# Substitutions in a nanobody against a bacterial helix-turn-helix regulator

The target was a bacterial helix-turn-helix transcriptional regulator.

Target sequence: MNDPQIEQKLIQVGQRLKALRKAKGYTNYEQFAYEHNIGRAQYGRYEKGSDLRLSSLFKVLQAMDISPEEFFREGFEEIGKNDK

Starting nanobody, numbered sequentially along the chain: QVQLQESGGGLVAAGGSLRLSCAASGNIFNIIFMGWYRQAPGKERELVASITSSGSTHYADSVKGRFTISRDNAKNTVYLAMASLKPEDTAVYYCAALDLSLVGVSDFGGSAYHYWGQGTQVTVSS

This is the structural model for those sequences.
């Protein structure tokens, strides 16, 4: 099922993952994935907004040393509200 | 708006030590990553060290074992302790901060970091 609001939030997740990776000093997403035992092609798809399992997201956030609260603190408030 | 103010730069002999400070002020709620970058004349700006709000650190290979990044969350201040300094460490050192709420909104030029200090000069003499 393709809900455009949800798809846009998945893109936003991927953009945040990319920003965090670059902020940690990894200009190459494959190097980041390799060093943290994450599938390289799989991780590349996450940064592009592909859907992912919650366990996969938690594994990536552990590699970033970022809590889920910090990761989702702002920018996702529309999730869980009635859309008018 | 977030403001970053560096201090602690200067001239030091090779083998010496310096400690840089970066105080963050303003709307800092969403500032999760902070880091130190440096830029020598004619070179691209490079990451030296970064630190998360939880205290997790990352270092460039060229400074591992010599530099230590730390933060004082009560003062919203990040430090870079530099030891065993070498002439090749000579550069302008910049403090930088990432605001996750701005990702995808104002990423002109592809930079991950949104806020930058004015820079502080570190000069290591032989």
């Amino acid at each position: 099922m393709n809900d455009p609001q949800i798809e846009q939030k998945l893109i936003q997740v991927g953009q945040r993952l990319k920003a965090l990776r670059k902020a940690k000093g990894y200009t190459n997403y494959e190097q980041f994935a390799y060093e943290h035992n994450i599938g390289r092609a799989q991780y590349g798809r996450y940064e592009k907004g592909s859907d992912l399992r919650l366990s996969s997201l938690f594994k990536v956030l552990q590699a970033m040393d970022i809590s889920p609260e910090e990761f989702f603190r702002e920018g996702f408030e529309e999730i869980g509200k009635n859309d008018k | 708006q977030v403001q970053l103010q560096e201090s602690g730069g200067g001239l030091v002999a090779a083998g010496g030590s310096l400690r840089l400070s970066c105080a963050a002020s303003g709307n800092i709620f969403n500032i999760i990553f902070m880091g130190w970058y440096r830029q020598a004349p004619g070179k691209e700006r490079e990451l030296v060290a970064s630190i998360t709000s939880s205290g997790s650190t990352h270092y460039a290979d060229s400074v591992k074992g010599r530099f230590t990044i730390s933060r004082d969350n009560a003062k919203n201040t990040v430090y870079l302790a530099m030891a065993s300094l070498k002439p090749e460490d000579t550069a302008v050192y910049y403090c930088a901060a990432l605001d996750l709420s701005l990702v995808g909104v104002s990423d002109f030029g592809g930079s991950a970091y949104h806020y930058w200090g004015q820079g502080t000069q570190v000069t290591v003499s032989s």

All structures and effects on binding described here were computed predictions, not measurements.

## Contacts across the three CDRs

The first mutant carried F29D in CDR1, where Phe29 lay against target Arg73 and shared a backbone hydrogen bond with it. Applied to the starting design, F29D was predicted to be binding-neutral, so that design remained the parent. Asp29 kept the hydrogen bond but lost the packing, suggesting that the aromatic ring was dispensable.

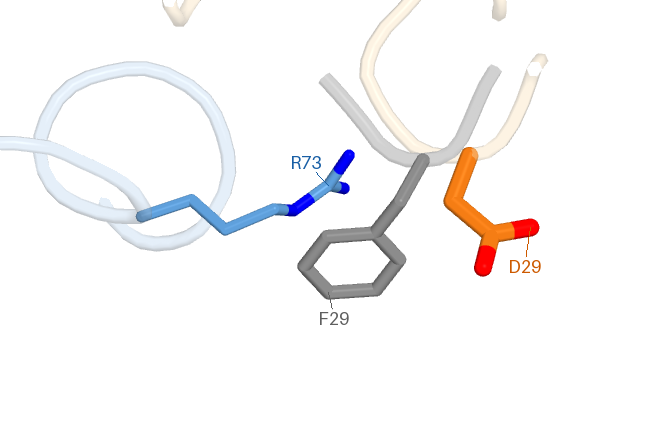
F29D beside target Arg73, with the old side chain in gray, the new one in orange and the target in blue. Each close-up shows one of several predicted models, with close polar atoms joined by dashes; only those that persist from model to model count as bonds in the text.

S56H replaced a CDR2 serine that touched and hydrogen-bonded to target Asp65. Relative to the parent, the mutant did essentially nothing to predicted binding and was set aside. His56 still rested on Asp65 but made no hydrogen bond, so that bond was probably not essential.

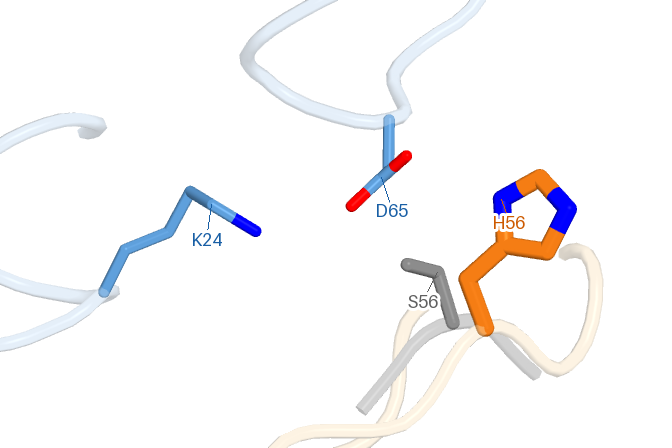
S56H with target Lys24 and Asp65.

Y113S removed a CDR3 tyrosine that lay on target Ala23 and hydrogen-bonded to its backbone. The substitution was predicted to be neutral for binding and was not kept. Ser113 had no stable contact, and binder Ala112 left target Lys22, while binder Leu100 gained contact with target Phe71. That gain may have offset the losses.

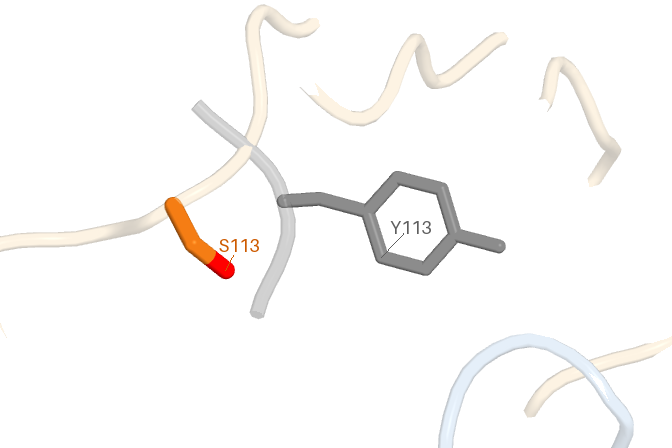
Y113S, with the old binder overlaid on the new pose and no target residue near enough to draw.

S53R/L98R/S101N altered CDR2 Ser53, which hydrogen-bonded to target Glu70, and CDR3 Leu98 and Ser101, which touched target Leu20 and Glu74, respectively. Predicted binding went down, and the parent was retained. The mutant could not be placed reliably, leaving its contacts unknown. A charged arginine may have been a poor match for the nonpolar Leu20, but the three substitutions were not separated.

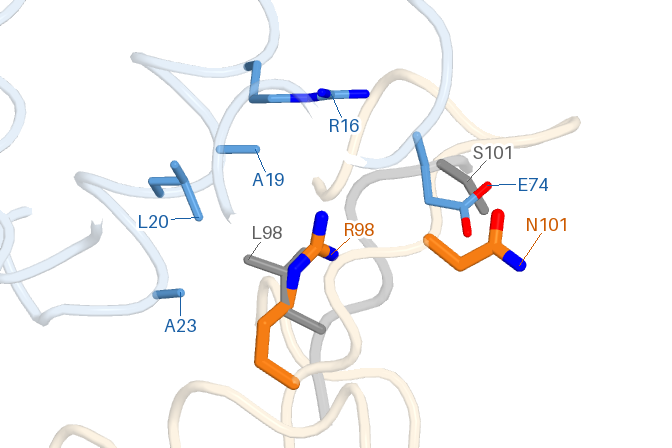
L98R and S101N with target Arg16, Ala19, Leu20, Ala23 and Glu74.

T52S took a methyl group from a CDR2 threonine that rested against target Asp65. It seemed not to matter for modelled binding and was not adopted. Ser52 only grazed Asp65, but new hydrogen bonds joined binder Ser54 to the Asp65 backbone and binder Ser56 to target Lys24, possibly compensating.

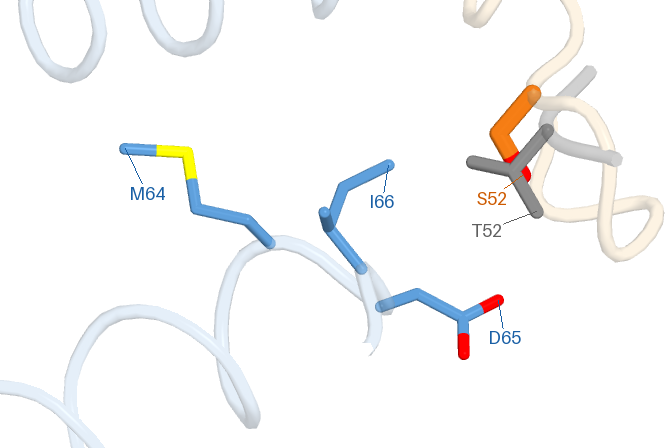
T52S with target Met64, Asp65 and Ile66.

N30Y/S50F/L100G changed all three loops. In CDR1, Asn30 touched and hydrogen-bonded to target Glu74; in CDR2, Ser50 brushed target Ala23 and Lys24; and in CDR3, Leu100 lay against target Arg16 and Leu20, with a backbone hydrogen bond to Arg16. For predicted binding, the combination was strongly detrimental, and it was discarded. No dependable pose emerged. Loss of the leucine's nonpolar surface or crowding by two new rings could have been responsible.

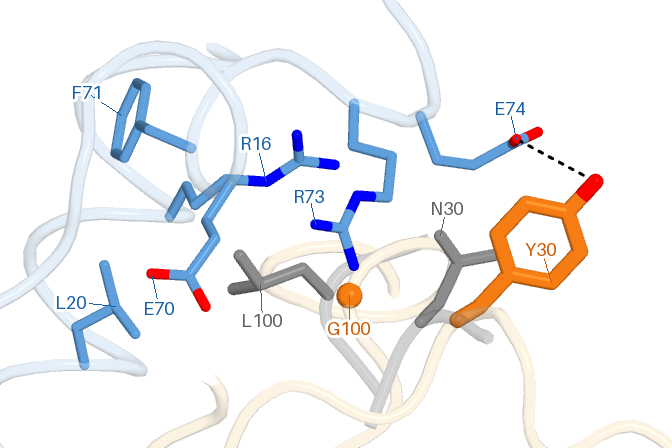
L100G and N30Y with target Arg16, Leu20, Glu70, Phe71, Arg73 and Glu74.

F33P replaced a CDR1 ring that contacted target Leu20, Ala23, Lys24 and Ile66. Applied to the parent, it was computed to be binding-neutral and was not carried forward. Pro33 reached only Leu20 and Ala23, which suggested that a small nonpolar residue could cover the important part of this patch.

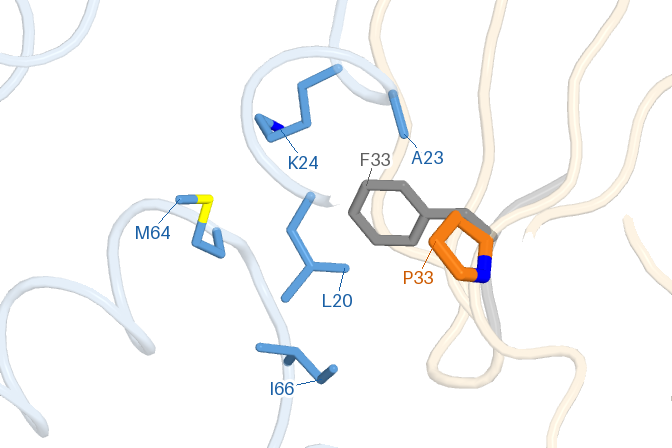
F33P with target Leu20, Ala23, Lys24, Met64 and Ile66.

S54T enlarged a CDR2 serine in marginal contact with target Asp65. The mutant left predicted binding essentially unchanged, and the starting design stayed the parent. Thr54 formed a hydrogen bond to Asp65. Such bonds often just replace bonds to water, which may be why this one brought no clear benefit.

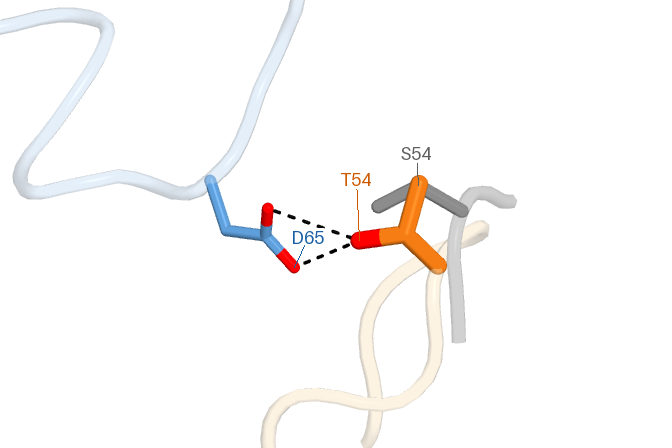
S54T beside target Asp65.

## Target Arg16 to Lys24 and the surrounding binder loops

I32V/H58N/G110E involved one residue in each CDR. Binder Ile32 touched target Ile66 and Glu70, binder His58 lay on target Lys24 and hydrogen-bonded to its backbone, and binder Gly110 made a backbone hydrogen bond to target Lys22. The combination was predicted to be beneficial for binding and became the parent.

Val32 kept only the Ile66 contact, Asn58 kept only the hydrogen bond, and Glu110 scarcely reached Lys22. Elsewhere, binder Leu100 gained contact with target Phe71. Smaller residues may have let the binder settle more favorably, but no single substitution could be credited, and the Phe71 contact had also appeared with the neutral Y113S.

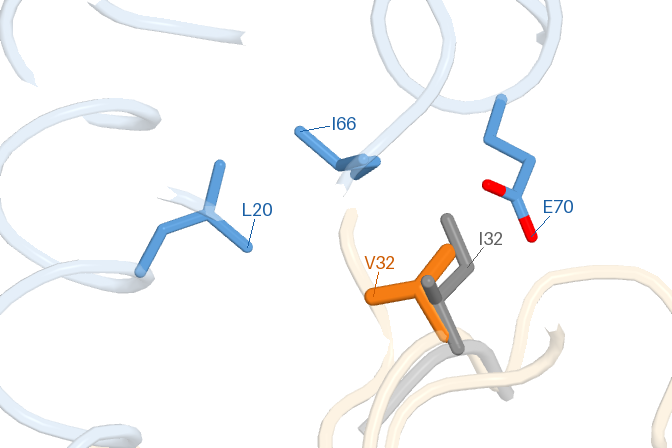
I32V with target Leu20, Ile66 and Glu70.

L100F put an aromatic ring in CDR3 where leucine contacted target Arg16, Leu20 and Phe71. Predicted binding fell sharply, so leucine was retained. Phe100 touched the same three residues, while contact with target Ile66 passed from binder Val32 to Thr52. The larger, flat ring probably fitted the site poorly and shifted its neighbors, although these modest contact changes did not account for the size of the loss.

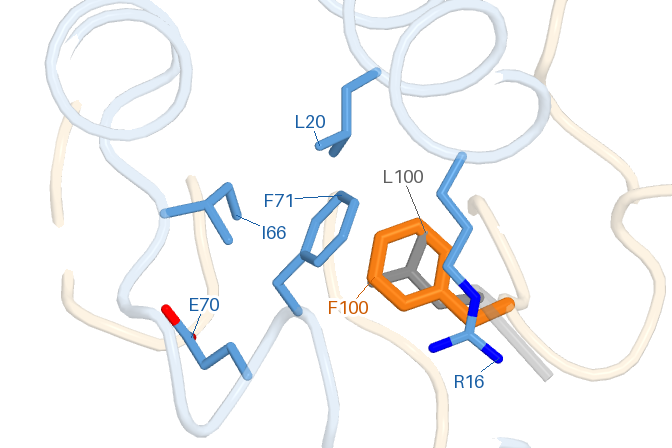
L100F with target Arg16, Leu20, Ile66, Glu70 and Phe71.

F108V shrank a CDR3 residue that had no persistent contact with the target. It seemed to help modelled binding, and the mutant became the parent. Val108 made no stable contact either, so the contacts did not explain the gain. An indirect effect on the shape of the loop was one possibility.

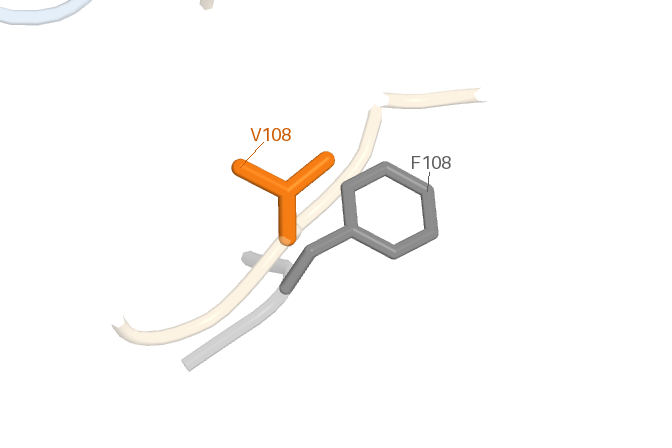
F108V, with no target residue close enough to be drawn.

G109F added a side chain to the adjacent CDR3 glycine, which in this parent made a backbone hydrogen bond to target Lys22. For predicted binding, it was detrimental, and glycine stayed. Phe109 lost the bond and found no lasting partner, although binder Phe33 gained contact with target Ile66. Glycine's small size or backbone freedom may have been what let the loop approach Lys22.

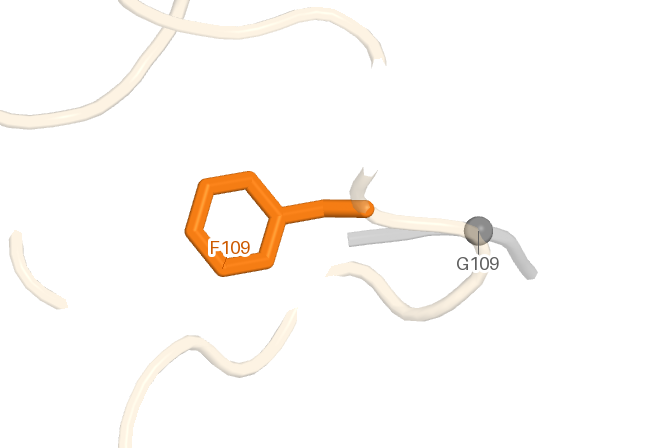
G109F, with no target residue within drawing distance.

V105L lengthened a CDR3 side chain that did not consistently touch the target. Applied to the parent, it was binding-neutral in the prediction and was not kept. Leu105 likewise lacked a regular partner, which probably explained the tolerance.

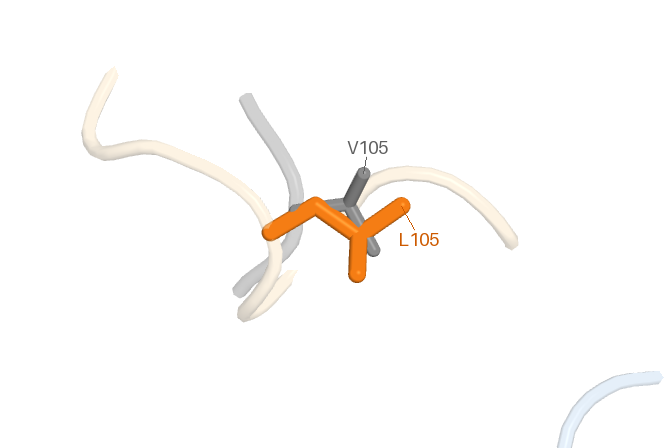
V105L, with no target residue near enough to show.

## The surfaces around target Leu20 and Glu74

V32M placed a longer, flexible side chain in CDR1, where valine touched target Ile66. Relative to the parent, the mutant reduced predicted binding and was dropped. Met32 reached target Leu20, Ile66 and Glu70. Binder Ser54 and Ser56 gained hydrogen bonds to target Glu70 and Lys24, respectively, and binder Leu98 met target Ala19.

However, binder Asn30 lost its hydrogen bond to target Glu74, and binder Thr52 and Leu100 came away from target Asp65 and Leu20, respectively. Methionine may have competed with Leu100 for Leu20, adding contacts at the expense of more useful ones.

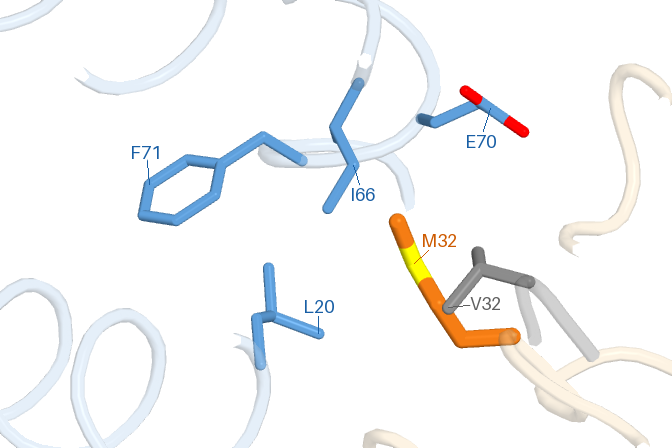
V32M with target Leu20, Ile66, Glu70 and Phe71.

F33I exchanged the CDR1 ring, then lying on target Leu20, Ala23 and Lys24, for a branched aliphatic group. It was predicted to be beneficial for binding and was carried forward. Ile33 kept all three partners. Binder Ser56 gained a backbone hydrogen bond to target Asp65, binder Leu98 met target Ala19, and binder Asn58 packed against Lys24 while losing its bond to that residue's backbone. Isoleucine plausibly eased the approach of neighboring loops while covering more of the patch than proline had in the earlier parent.

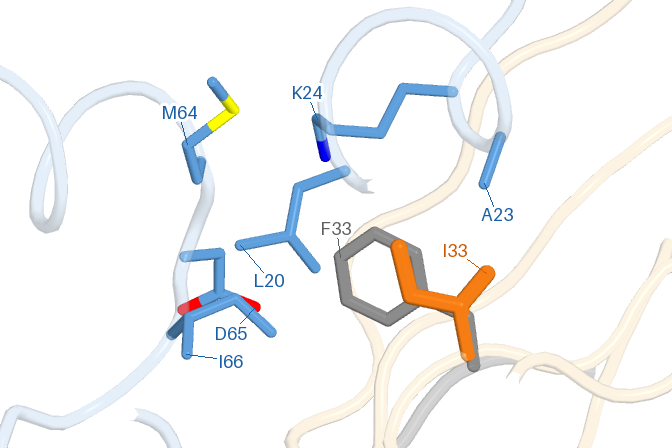
F33I with target Leu20, Ala23, Lys24, Met64, Asp65 and Ile66.

S101I/G109T/E110S was confined to CDR3. Ser101 lightly touched target Arg16 and Glu74, Gly109 made its backbone hydrogen bond to target Lys22, and Glu110 grazed the same lysine. Computed binding went down, and the parent was unchanged. Ile101 lay against Glu74, while Thr109 and Ser110 only skimmed Lys22. Loss of the Gly109 bond, as in G109F, was a plausible cause, though a nonpolar group beside a carboxylate may also have contributed.

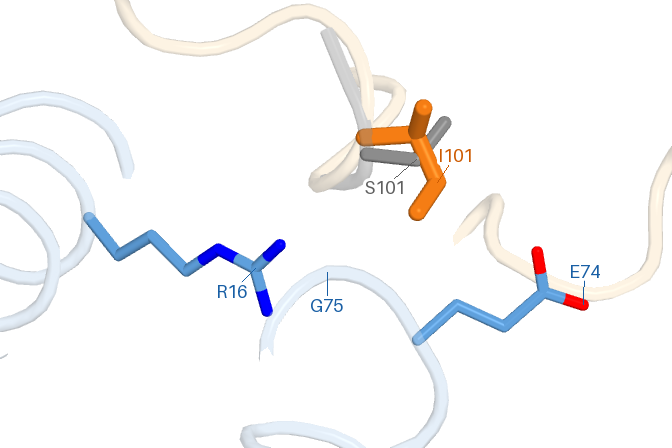
S101I with target Arg16, Glu74 and Gly75.

L98V shortened the CDR3 leucine resting on target Ala19. It seemed not to matter for predicted binding, and leucine was kept. Val98 made only a glancing contact with target Ala23, suggesting that packing on Ala19 from this position contributed little.

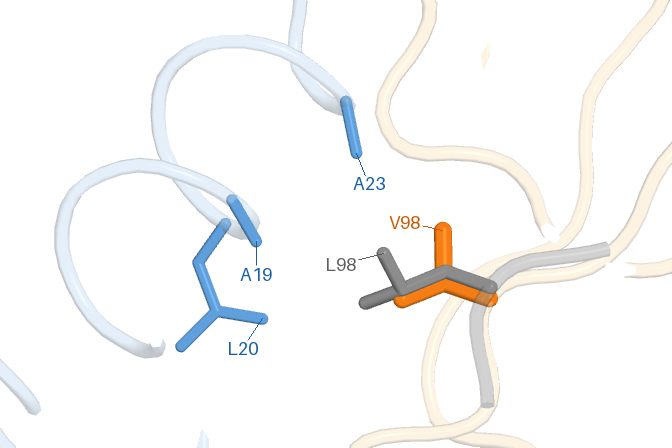
L98V with target Ala19, Leu20 and Ala23.

N30D/I33H/N58L spanned CDR1 and CDR2. Binder Asn30 and Asn58 touched and hydrogen-bonded to target Glu74 and Lys24, respectively, and binder Ile33 covered target Leu20, Ala23 and Lys24. For predicted binding, the combination was severely detrimental, and it was rejected.

Asp30 brought a negative charge close to that of Glu74, His33 lost Leu20, and Leu58 touched Lys24 without a hydrogen bond. Binder Thr52 and Ser54 also lost their bonds to target Asp65, although binder Ser56 gained one. Charge repulsion, reduced nonpolar packing and a disrupted polar network could each have contributed.

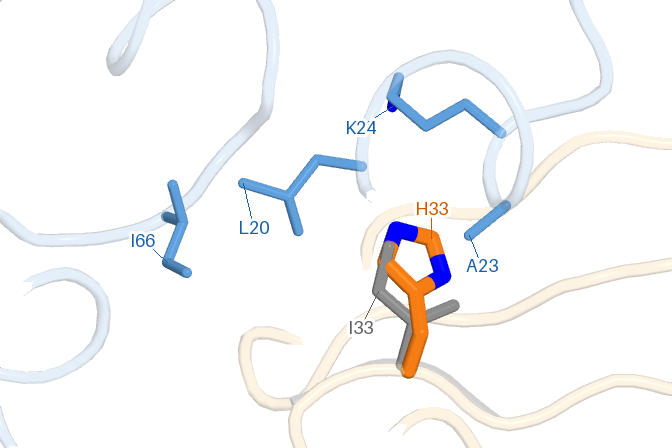
I33H with target Leu20, Ala23, Lys24 and Ile66.

## The interface as a whole

The best design carried I32V/F33I/H58N/F108V/G110E. It was predicted to bind far better than the starting nanobody, and its interface was modelled with confidence.

Final sequence: QVQLQESGGGLVAAGGSLRLSCAASGNIFNIVIMGWYRQAPGKERELVASITSSGSTNYADSVKGRFTISRDNAKNTVYLAMASLKPEDTAVYYCAALDLSLVGVSDVGESAYHYWGQGTQVTVSS

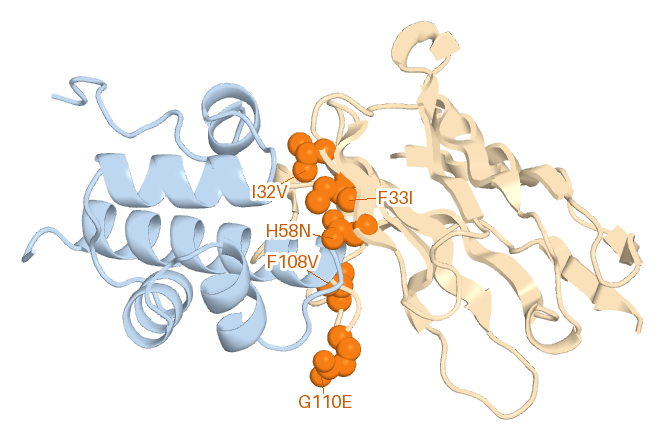
The final complex, with the target in pale blue, the binder in pale orange and side chains that differ from the start as orange spheres.

The predictions favored moderately sized aliphatic side chains on the target's nonpolar surface: binder Leu100 against target Arg16, Leu20 and Phe71, binder Ile33 against target Leu20, Ala23 and Lys24, and binder Val32 against target Ile66. Fit appeared to matter more than bulk, since phenylalanine at 100 or 33 and methionine at 32 each fared worse than these residues.

Around this patch, the favored design used small, uncharged hydrogen-bonding residues. Binder Asn30 met target Glu74, binder Ser53 met target Glu70, binder Thr52, Ser54 and Ser56 met target Asp65, and binder Asn58 met target Lys24. In CDR3, the predictions favored glycine at 109, with its backbone bond to target Lys22, and valine over phenylalanine at 108. The single substitutions tried at binder positions 29, 52, 54, 56, 98, 105 and 113 made little difference.

The predictions argued most directly against enlarging binder Leu100 or Val32 and against replacing Gly109. On the weaker evidence of combined substitutions, they also disfavored an acidic residue facing target Glu74 and polar or charged residues near target Leu20.